# Mutating a minibinder against a phosphoribosyltransferase

The target was a phosphoribosyltransferase from *Fluviibacter phosphoraccumulans*.

Target sequence: MTCPDCAHHTPAFDAATAVWSYGFPIDTLIRDFKYGHHLYLGGFFGQHLAQILQQQWHENPDLSPPDLILPMPLHPHRLKTRGFNQAAEITRHVAKYLGLAWRSDALRRLQDTAPQAGLRREERWANLRGAFACPESLNGAHVLLIDDVLTTGASLSACAEVLRHAGSRRIDVAVLARTPEPGHA

Starting binder sequence: MAKSLRELIERLSPEQQALYLIGQVFEQNGFDEELFDHFHRLYRKLYGDYTKEEFKEEIKRQYREVRREL

Backbone model:
Amino acid sequence: MTCPDCAHHTPAFDAATAVWSYGFPIDTLIRDFKYGHHLYLGGFFGQHLAQILQQQWHENPDLSPPDLILPMPLHPHRLKTRGFNQAAEITRHVAKYLGLAWRSDALRRLQDTAPQAGLRREERWANLRGAFACPESLNGAHVLLIDDVLTTGASLSACAEVLRHAGSRRIDVAVLARTPEPGHA
Amino acid sequence: MAKSLRELIERLSPEQQALYLIGQVFEQNGFDEELFDHFHRLYRKLYGDYTKEEFKEEIKRQYREVRREL
Repeated sequence: MTCPDCAHHTPAFDAATAVWSYGFPIDTLIRDFKYGHHLYLGGFFGQHLAQILQQQWHENPDLSPPDLILPMPLHPHRLKTRGFNQAAEITRHVAKYLGLAWRSDALRRLQDTAPQAGLRREERWANLRGAFACPESLNGAHVLLIDDVLTTGASLSACAEVLRHAGSRRIDVAVLARTPEPGHA
Repeated sequence: MAKSLRELIERLSPEQQALYLIGQVFEQNGFDEELFDHFHRLYRKLYGDYTKEEFKEEIKRQYREVRREL
């Protein structure tokens, strides 16, 4: 008997790249940028992310550049209170550096999810389904999805599921920093 | 071909990687005293009781060392 719950917890994105491990000092830089401090870091982050991706594609013939770069969406309420989407700002710089197409609103956040504190892993992943939409057809595009930090990957995987349903053939993820993978010993 | 920056950084300890990243920030964006003071407070908690001058010199040294290898 297959485990339906196990299938729901496999990330829907095909690969992930991080520039840094989450920790000092990158955690401080990302936090400051997120809250509007040291905004010049947008160009810094974008340049470094673009450079590592370009190097990866050059060094690894099994990896190719995407057709389209998309930022992780920020809920409209948080956009209103924070004043900008940090993932979109990073994406804008990456796309400019690489000369690649990007769109700021092709992937959208539709609803507030329940607070995630106290939820088990399965419940967190289920709560994120239906939180995102991509109303456009992606027509087999290779998509690169950008965010600032990869933790459990739940939000990124939920977005990847939406993008795949919209017709994307491959979804890669690129982040500034990632935490260590949980629980695998 | 010459070693990549990523390969050079991966050989560094976590402390050395922190110093190099801080050096990159200041070299690429200019020195930012508020950010430097914040990093100094956190660095002391993680890696030992350095003065600001010692910390500044360690940042410069680690940045130059990586650049020499490129």

All structures and binding outcomes described here were predicted by computer rather than measured.

## 1. p.Ile22Thr + p.Asn29Met

In helix 2 of the starting binder, the first parent, Ile22 lay against the target's Phe24 and Pro25, and Asn29 against its Tyr40. Mutating both was predicted to be severely damaging. Met29 added contact with target Phe44, but Thr22 only grazed Pro25. The smaller, more polar threonine probably left a hydrophobic patch uncovered, although methionine may share the blame.

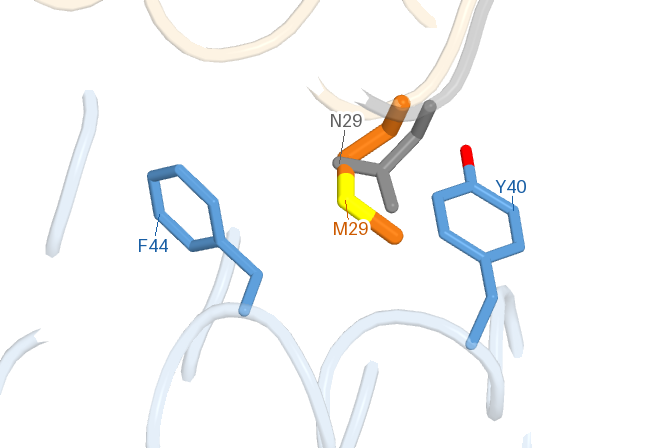
The p.Asn29Met site with target Tyr40 and Phe44, showing the old side chain in gray, the new in orange and target residues in blue. Dashes in these pictures mark polar contacts in a single prediction; some don't hold up in repeat predictions, and the text doesn't count them.

## 2. p.Leu21Val + p.Leu35Glu

Binder Leu21, in helix 2, touched target Trp20, Pro25, Ile26 and Phe44, while Leu35, in helix 3, met target Leu29 and His38. This candidate was predicted to be highly damaging, and no reliable bound arrangement emerged. Placing a charge beside Leu29 may have been costly, as may shortening residue 21.

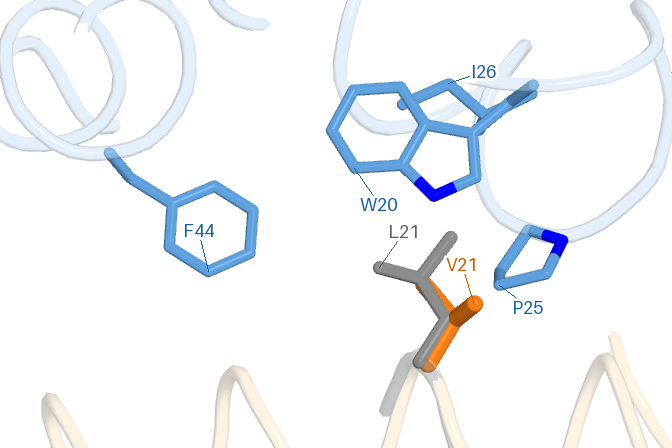
The p.Leu21Val mutation overlaid on the parent's pose, with target Trp20, Pro25, Ile26 and Phe44.

## 3. p.Leu8Val + p.His38Asp

Leu8, in the binder's first helix, had no consistent target contact, and His38, in its third, rested on target Thr28. The mutations were predicted to be tolerated, with no real gain, so the parent was kept. Binder Asp38 sat near the target's Asp32. Like charges should repel, so the contacts did not explain the neutral result.

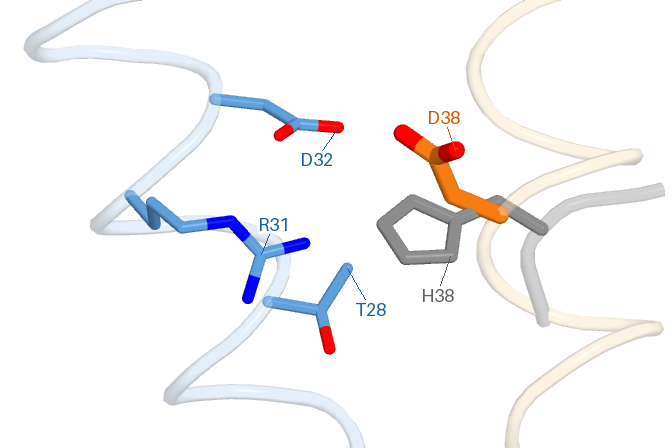
The binder's p.His38Asp site with target Thr28, Arg31 and Asp32.

## 4. p.Gln28Arg + p.Asp32Val

Binder Gln28, in helix 2, touched target Phe44 and hydrogen-bonded to His48. The binder's loop residue Asp32 hydrogen-bonded to target His38 and Tyr40. Replacing them was predicted to be very damaging. Arg28 still reached Phe44 and Val32 brushed Tyr40, but the hydrogen bonds were gone. Their loss was the likely cost, since such bonds help orient a binder and offset the removal of water from polar groups.

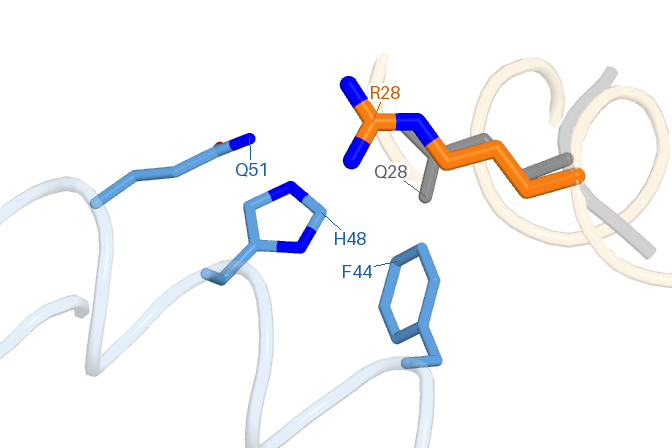
The p.Gln28Arg site with target Phe44, His48 and Gln51.

## 5. p.Phe39Ile + p.Tyr43Phe

In binder helix 3, Phe39 nestled among target Phe24, Pro25, Thr28 and Leu29, and Tyr43 also met Phe24. The pair of mutations was predicted to be severely damaging. The binder could not be placed reliably, leaving it unclear whether losing the ring at 39 or the hydroxyl at 43 mattered more.

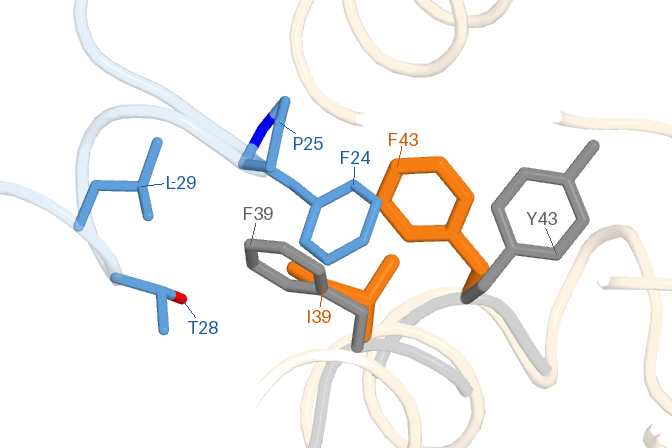
The p.Phe39Ile + p.Tyr43Phe mutations overlaid on the parent's pose, with target Phe24, Pro25, Thr28 and Leu29.

## 6. p.Ala18Val + p.Leu42Phe

The binder's Ala18, in helix 2, and Leu42, in helix 3, both touched target Phe24, with Leu42 also reaching Thr28. Enlarging them was predicted to be highly damaging, and gave no trustworthy complex. Crowding around Phe24 was a plausible cause, and valine also suits a helix less well than alanine.

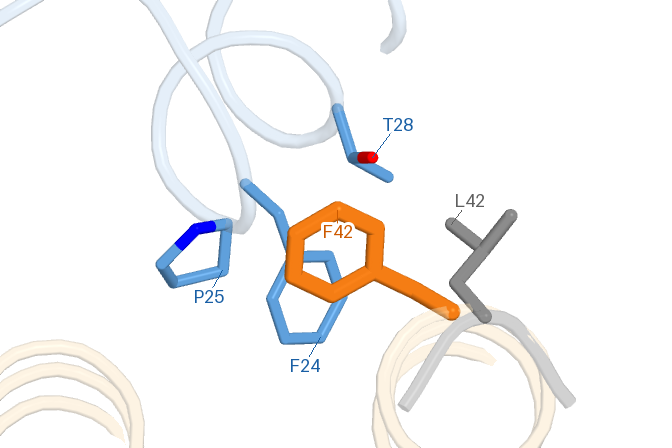
The p.Leu42Phe mutation overlaid on the parent's pose, with target Phe24, Pro25 and Thr28.

## 7. p.Leu35Met + p.Phe39Tyr

Binder Leu35 contacted target Leu29 and His38, a helical turn from where Phe39 met target Phe24, Pro25, Thr28 and Leu29. The predicted effect was strongly damaging. Tyr39 hydrogen-bonded to the target's Asp32 and Leu29 backbone but left Phe24 and Pro25, while Met35 lost Leu29. The bond to target His48 also passed from binder Gln28 to Gln24. New hydrogen bonds apparently could not repay the lost hydrophobic contact.

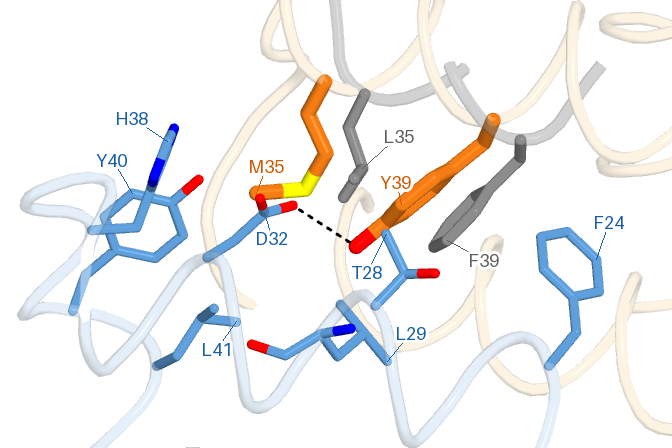
The p.Leu35Met + p.Phe39Tyr sites with target Phe24, Thr28, Leu29, Asp32 and His38.

## 8. p.Ala18Val + p.Phe39His

Both binder residues bordered target Phe24, and Phe39 also covered Pro25, Thr28 and Leu29. This combination was predicted to be severely damaging, with no dependable binding geometry. Histidine may have been too polar for that surface, but p.Ala18Val, shared with candidate 6, was also a suspect.

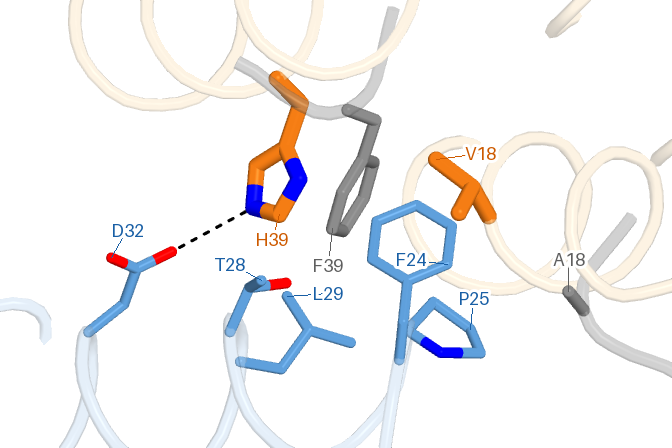
The p.Ala18Val + p.Phe39His sites with target Phe24, Pro25, Thr28 and Leu29.

## 9. p.Leu21Ile + p.Leu42His

Binder Leu21 sat among target Trp20, Pro25, Ile26 and Phe44, and Leu42 spanned target Phe24 and Thr28. These mutations were predicted to be advantageous, and the candidate became the parent.

Ile21 retained only Pro25 and Ile26, and His42 only Phe24. Elsewhere, however, binder Ala18 gained target Pro25, binder His38 hydrogen-bonded to target Asp32, and binder Leu35 exchanged the target's His38 for its Asp32. The benefit may have come from the helices settling differently against the target, though neither mutation could be credited alone.

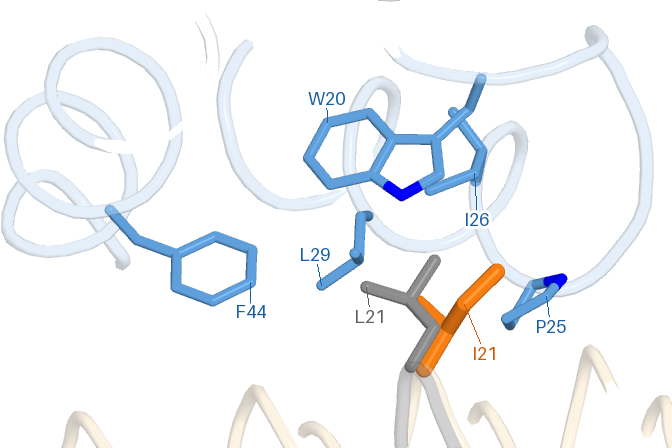
The p.Leu21Ile site with target Trp20, Pro25, Ile26, Leu29 and Phe44.

## 10. p.Phe39Ile + p.Leu46Met

In the new parent, Phe39 still touched target Phe24, Pro25, Thr28 and Leu29, while Leu46, farther along helix 3, met Phe24. The changes were predicted to be tolerated, but were not carried forward. Ile39 and Met46 each contacted only Phe24, while binder His38 gained target Thr28 and binder Tyr47 gained Phe24. These neighbors perhaps compensated for the missing ring. The contrast with candidate 5 could reflect either the partner mutation or the different parent.

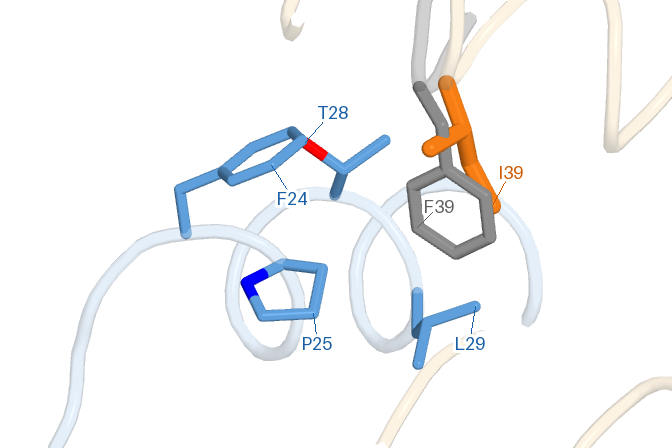
The p.Phe39Ile site with target Phe24, Pro25, Thr28 and Leu29.

## 11. p.Ile21Phe + p.Asn29Tyr

Binder Ile21 lay against target Pro25 and Ile26, and Asn29 against target Tyr40. Introducing aromatic rings here was predicted to be highly damaging. Phe21 added target Trp20, Leu29 and Phe44, and Tyr29 touched Phe44 and hydrogen-bonded to its backbone. Yet binder Gln24 and Gln28 both lost Phe44, suggesting that the bulky rings won their contacts by displacing others.

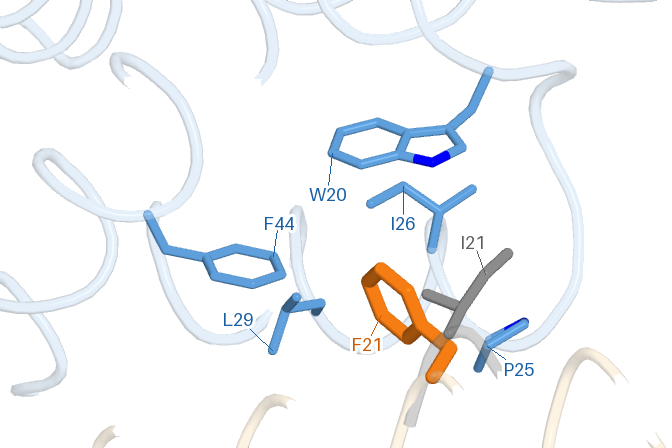
The p.Ile21Phe site with target Trp20, Pro25, Ile26, Leu29 and Phe44.

## 12. p.Glu34Gln + p.His42Tyr

Along binder helix 3, Glu34 touched target His38, and His42 touched target Phe24. Predicted to be tolerated but no better, the pair left the parent in place. Both contacts survived, and Tyr42 also leaned on and hydrogen-bonded to target Arg31. A large ring could evidently fit at 42 in this parent, casting more suspicion on p.Ala18Val in candidate 6.

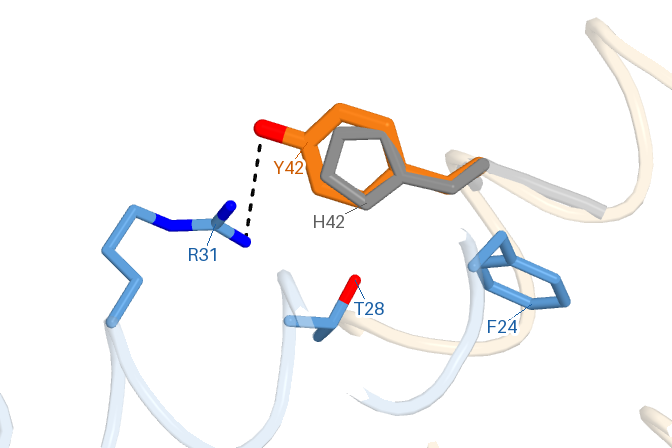
The p.His42Tyr site with target Phe24, Thr28 and Arg31.

## 13. p.Ala18Lys + p.Ile22Arg

The binder's Ala18 and Ile22 both faced target Phe24 and Pro25. The substitutions were predicted to be severely damaging, and no convincing complex formed in the model. Long, charged side chains probably suited this nonpolar patch poorly, because burying a charge without a partner is costly.

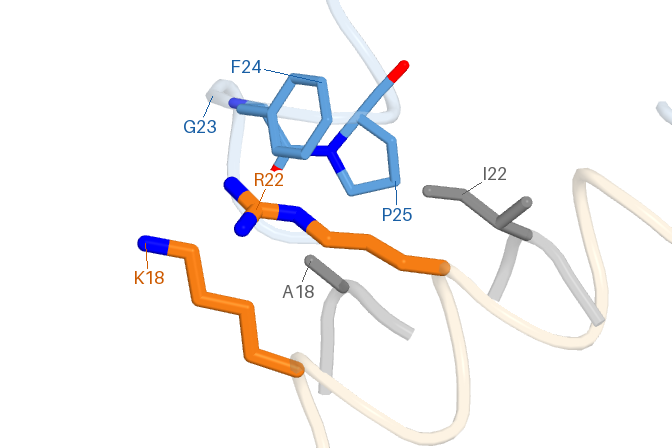
The p.Ala18Lys + p.Ile22Arg mutations overlaid on the parent's pose, with target Gly23, Phe24 and Pro25.

## 14. p.Val25Gln + p.Leu35Ile

Binder Val25, in helix 2, contacted target Leu29 and Phe44, while Leu35 met target Leu29 and Asp32. A very damaging effect was predicted, and the binder's placement was uncertain. Glutamine may have brought an unsatisfied amide into a hydrophobic site, or isoleucine, which branches closer to the backbone than leucine, may have fitted badly.

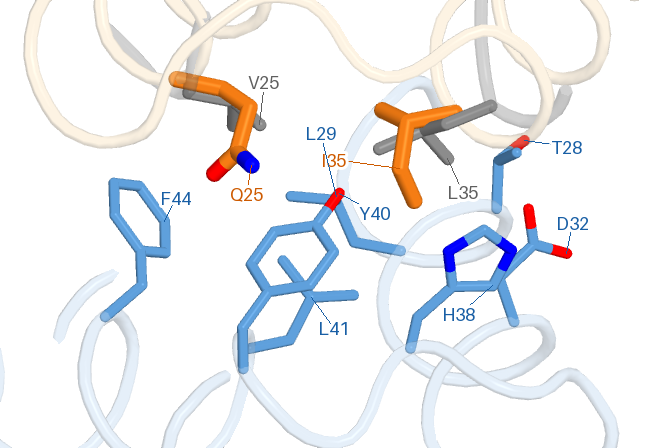
The p.Val25Gln + p.Leu35Ile mutations overlaid on the parent's pose, with target Leu29, Asp32, His38 and Phe44.

## 15. p.Asn29Asp + p.Leu35Tyr

Binder Asn29 rested on target Tyr40, and Leu35 on target Leu29 and Asp32. Together the mutations were predicted to be highly damaging. With no reliable structure, there were no contacts to explain why. Extra bulk at 35 and a new negative charge at 29 were both possible causes.

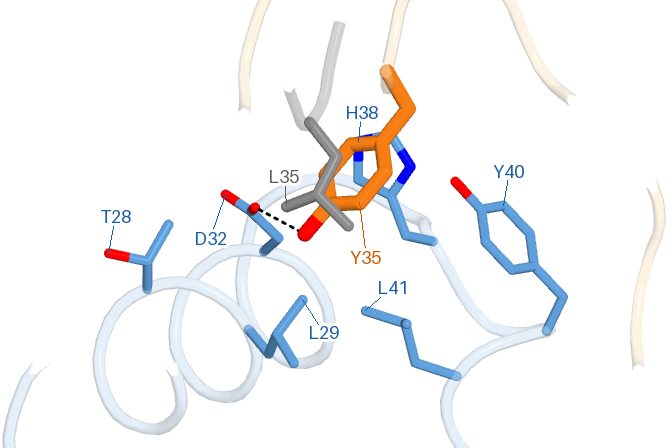
The p.Leu35Tyr mutation overlaid on the parent's pose, with target Leu29, Asp32, His38 and Tyr40.

## 16. p.Glu10Ala + p.His42Asp

Glu10, in binder helix 1, made no lasting target contact, and His42 touched target Phe24. The candidate was predicted to be advantageous and replaced the parent. Asp42 kept Phe24, hydrogen-bonded to target Thr28 and formed a salt bridge with target Arg31. A short acidic side chain seemed well matched to this polar edge of the hydrophobic patch. Ala10 had no steady contact either, though an indirect contribution could not be excluded.

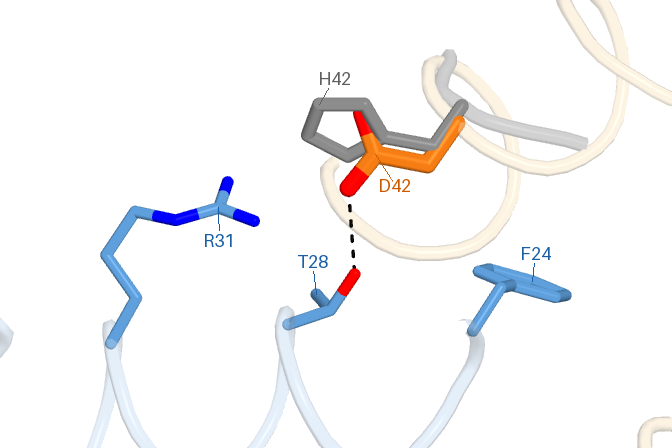
The p.His42Asp site with target Phe24, Thr28 and Arg31.

## 17. p.Arg6Lys + p.Leu35Tyr

In this parent, Arg6 of helix 1 formed a salt bridge with target Glu59, and Leu35 touched target Leu29 and Asp32. Changing both was predicted to be severely damaging. Lys6 lost the bridge despite keeping the charge. Tyr35 spread onto target His38, Tyr40 and Leu41, but binder Asp32 and Glu34 lost their interactions with that histidine, and binder Ala18 left target Pro25. Lysine's shorter reach, tyrosine's bulk or both may have been responsible.

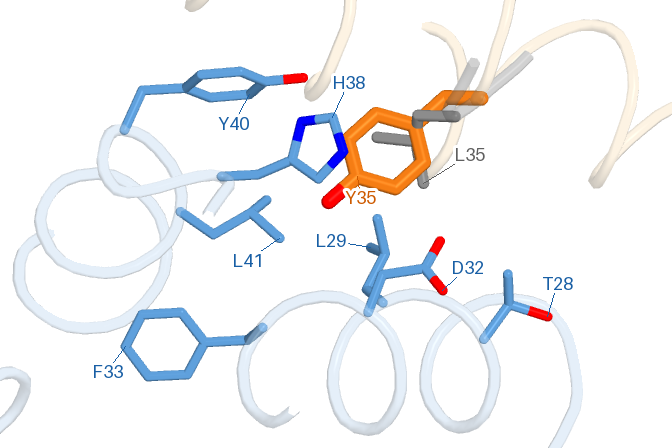
The p.Leu35Tyr site with target Leu29, Asp32, His38, Tyr40 and Leu41.

## 18. p.Ala18Phe + p.Gln28Met

Binder Ala18 sat against target Phe24 and Pro25, while Gln28 touched target Phe44 and hydrogen-bonded to His48. The pair was predicted to be strongly damaging, and yielded no credible bound model. A ring at 18 probably lacked room, and methionine could not be expected to reproduce glutamine's hydrogen bond.

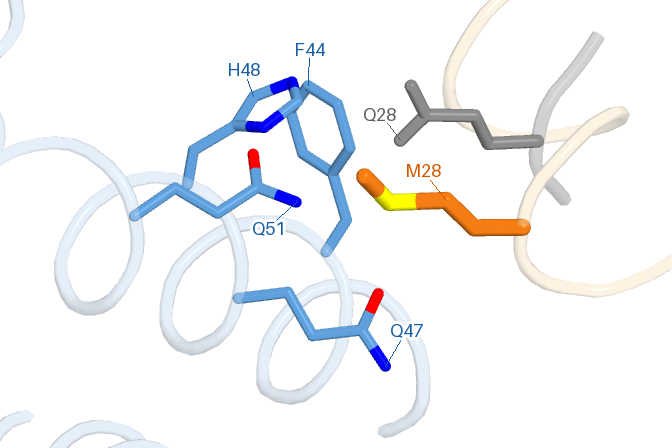
The p.Gln28Met site with target Phe44, Gln47, His48 and Gln51.

## What the predictions favored

The best design was candidate 16, carrying p.Glu10Ala + p.Leu21Ile + p.Leu42Asp relative to the start. Its interface was predicted with confidence.

Final binder sequence: MAKSLRELIARLSPEQQALYIIGQVFEQNGFDEELFDHFHRDYRKLYGDYTKEEFKEEIKRQYREVRREL

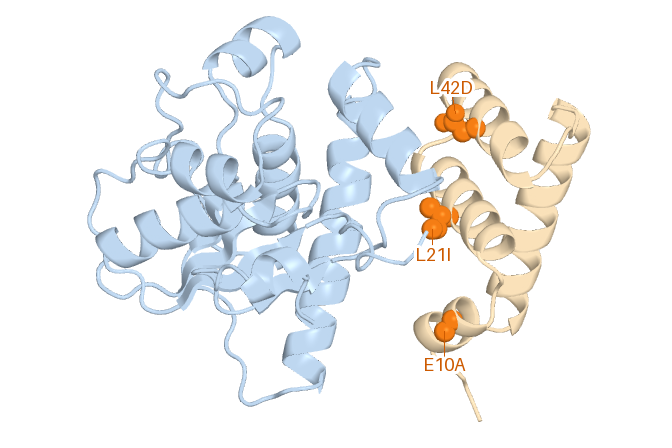
The final complex, with the target in pale blue, the binder in pale orange and side chains that differ from the start as orange spheres.

The predictions favored a closely fitted hydrophobic face over the target's Phe24, Pro25, Ile26, Leu29 and Phe44. Binder helix 2 supplied a small Ala18 and aliphatic Ile21, Ile22 and Val25. Helix 3 supplied Leu35, Phe39, Tyr43 and Leu46, although isoleucine at 39 with methionine at 46 was tolerated.

Around that face, they favored matched polar partners: binder Asp42 with target Thr28 and Arg31, binder Gln28 with target His48, and binder Arg6 with target Glu59. The binder's Asp32 bonded to target His38 and Tyr40, and its His38 to target Asp32.

Because mutations came in pairs, the warnings about individual positions remain inferences. The predictions argued against enlarging binder residue 18, putting polar or charged groups at 22 or 25, replacing Leu35 or Asn29, and giving up the hydrogen bonds at 28 and 32. They also disfavored bulky rings at 21 or 35 that gained contacts at their neighbors' expense.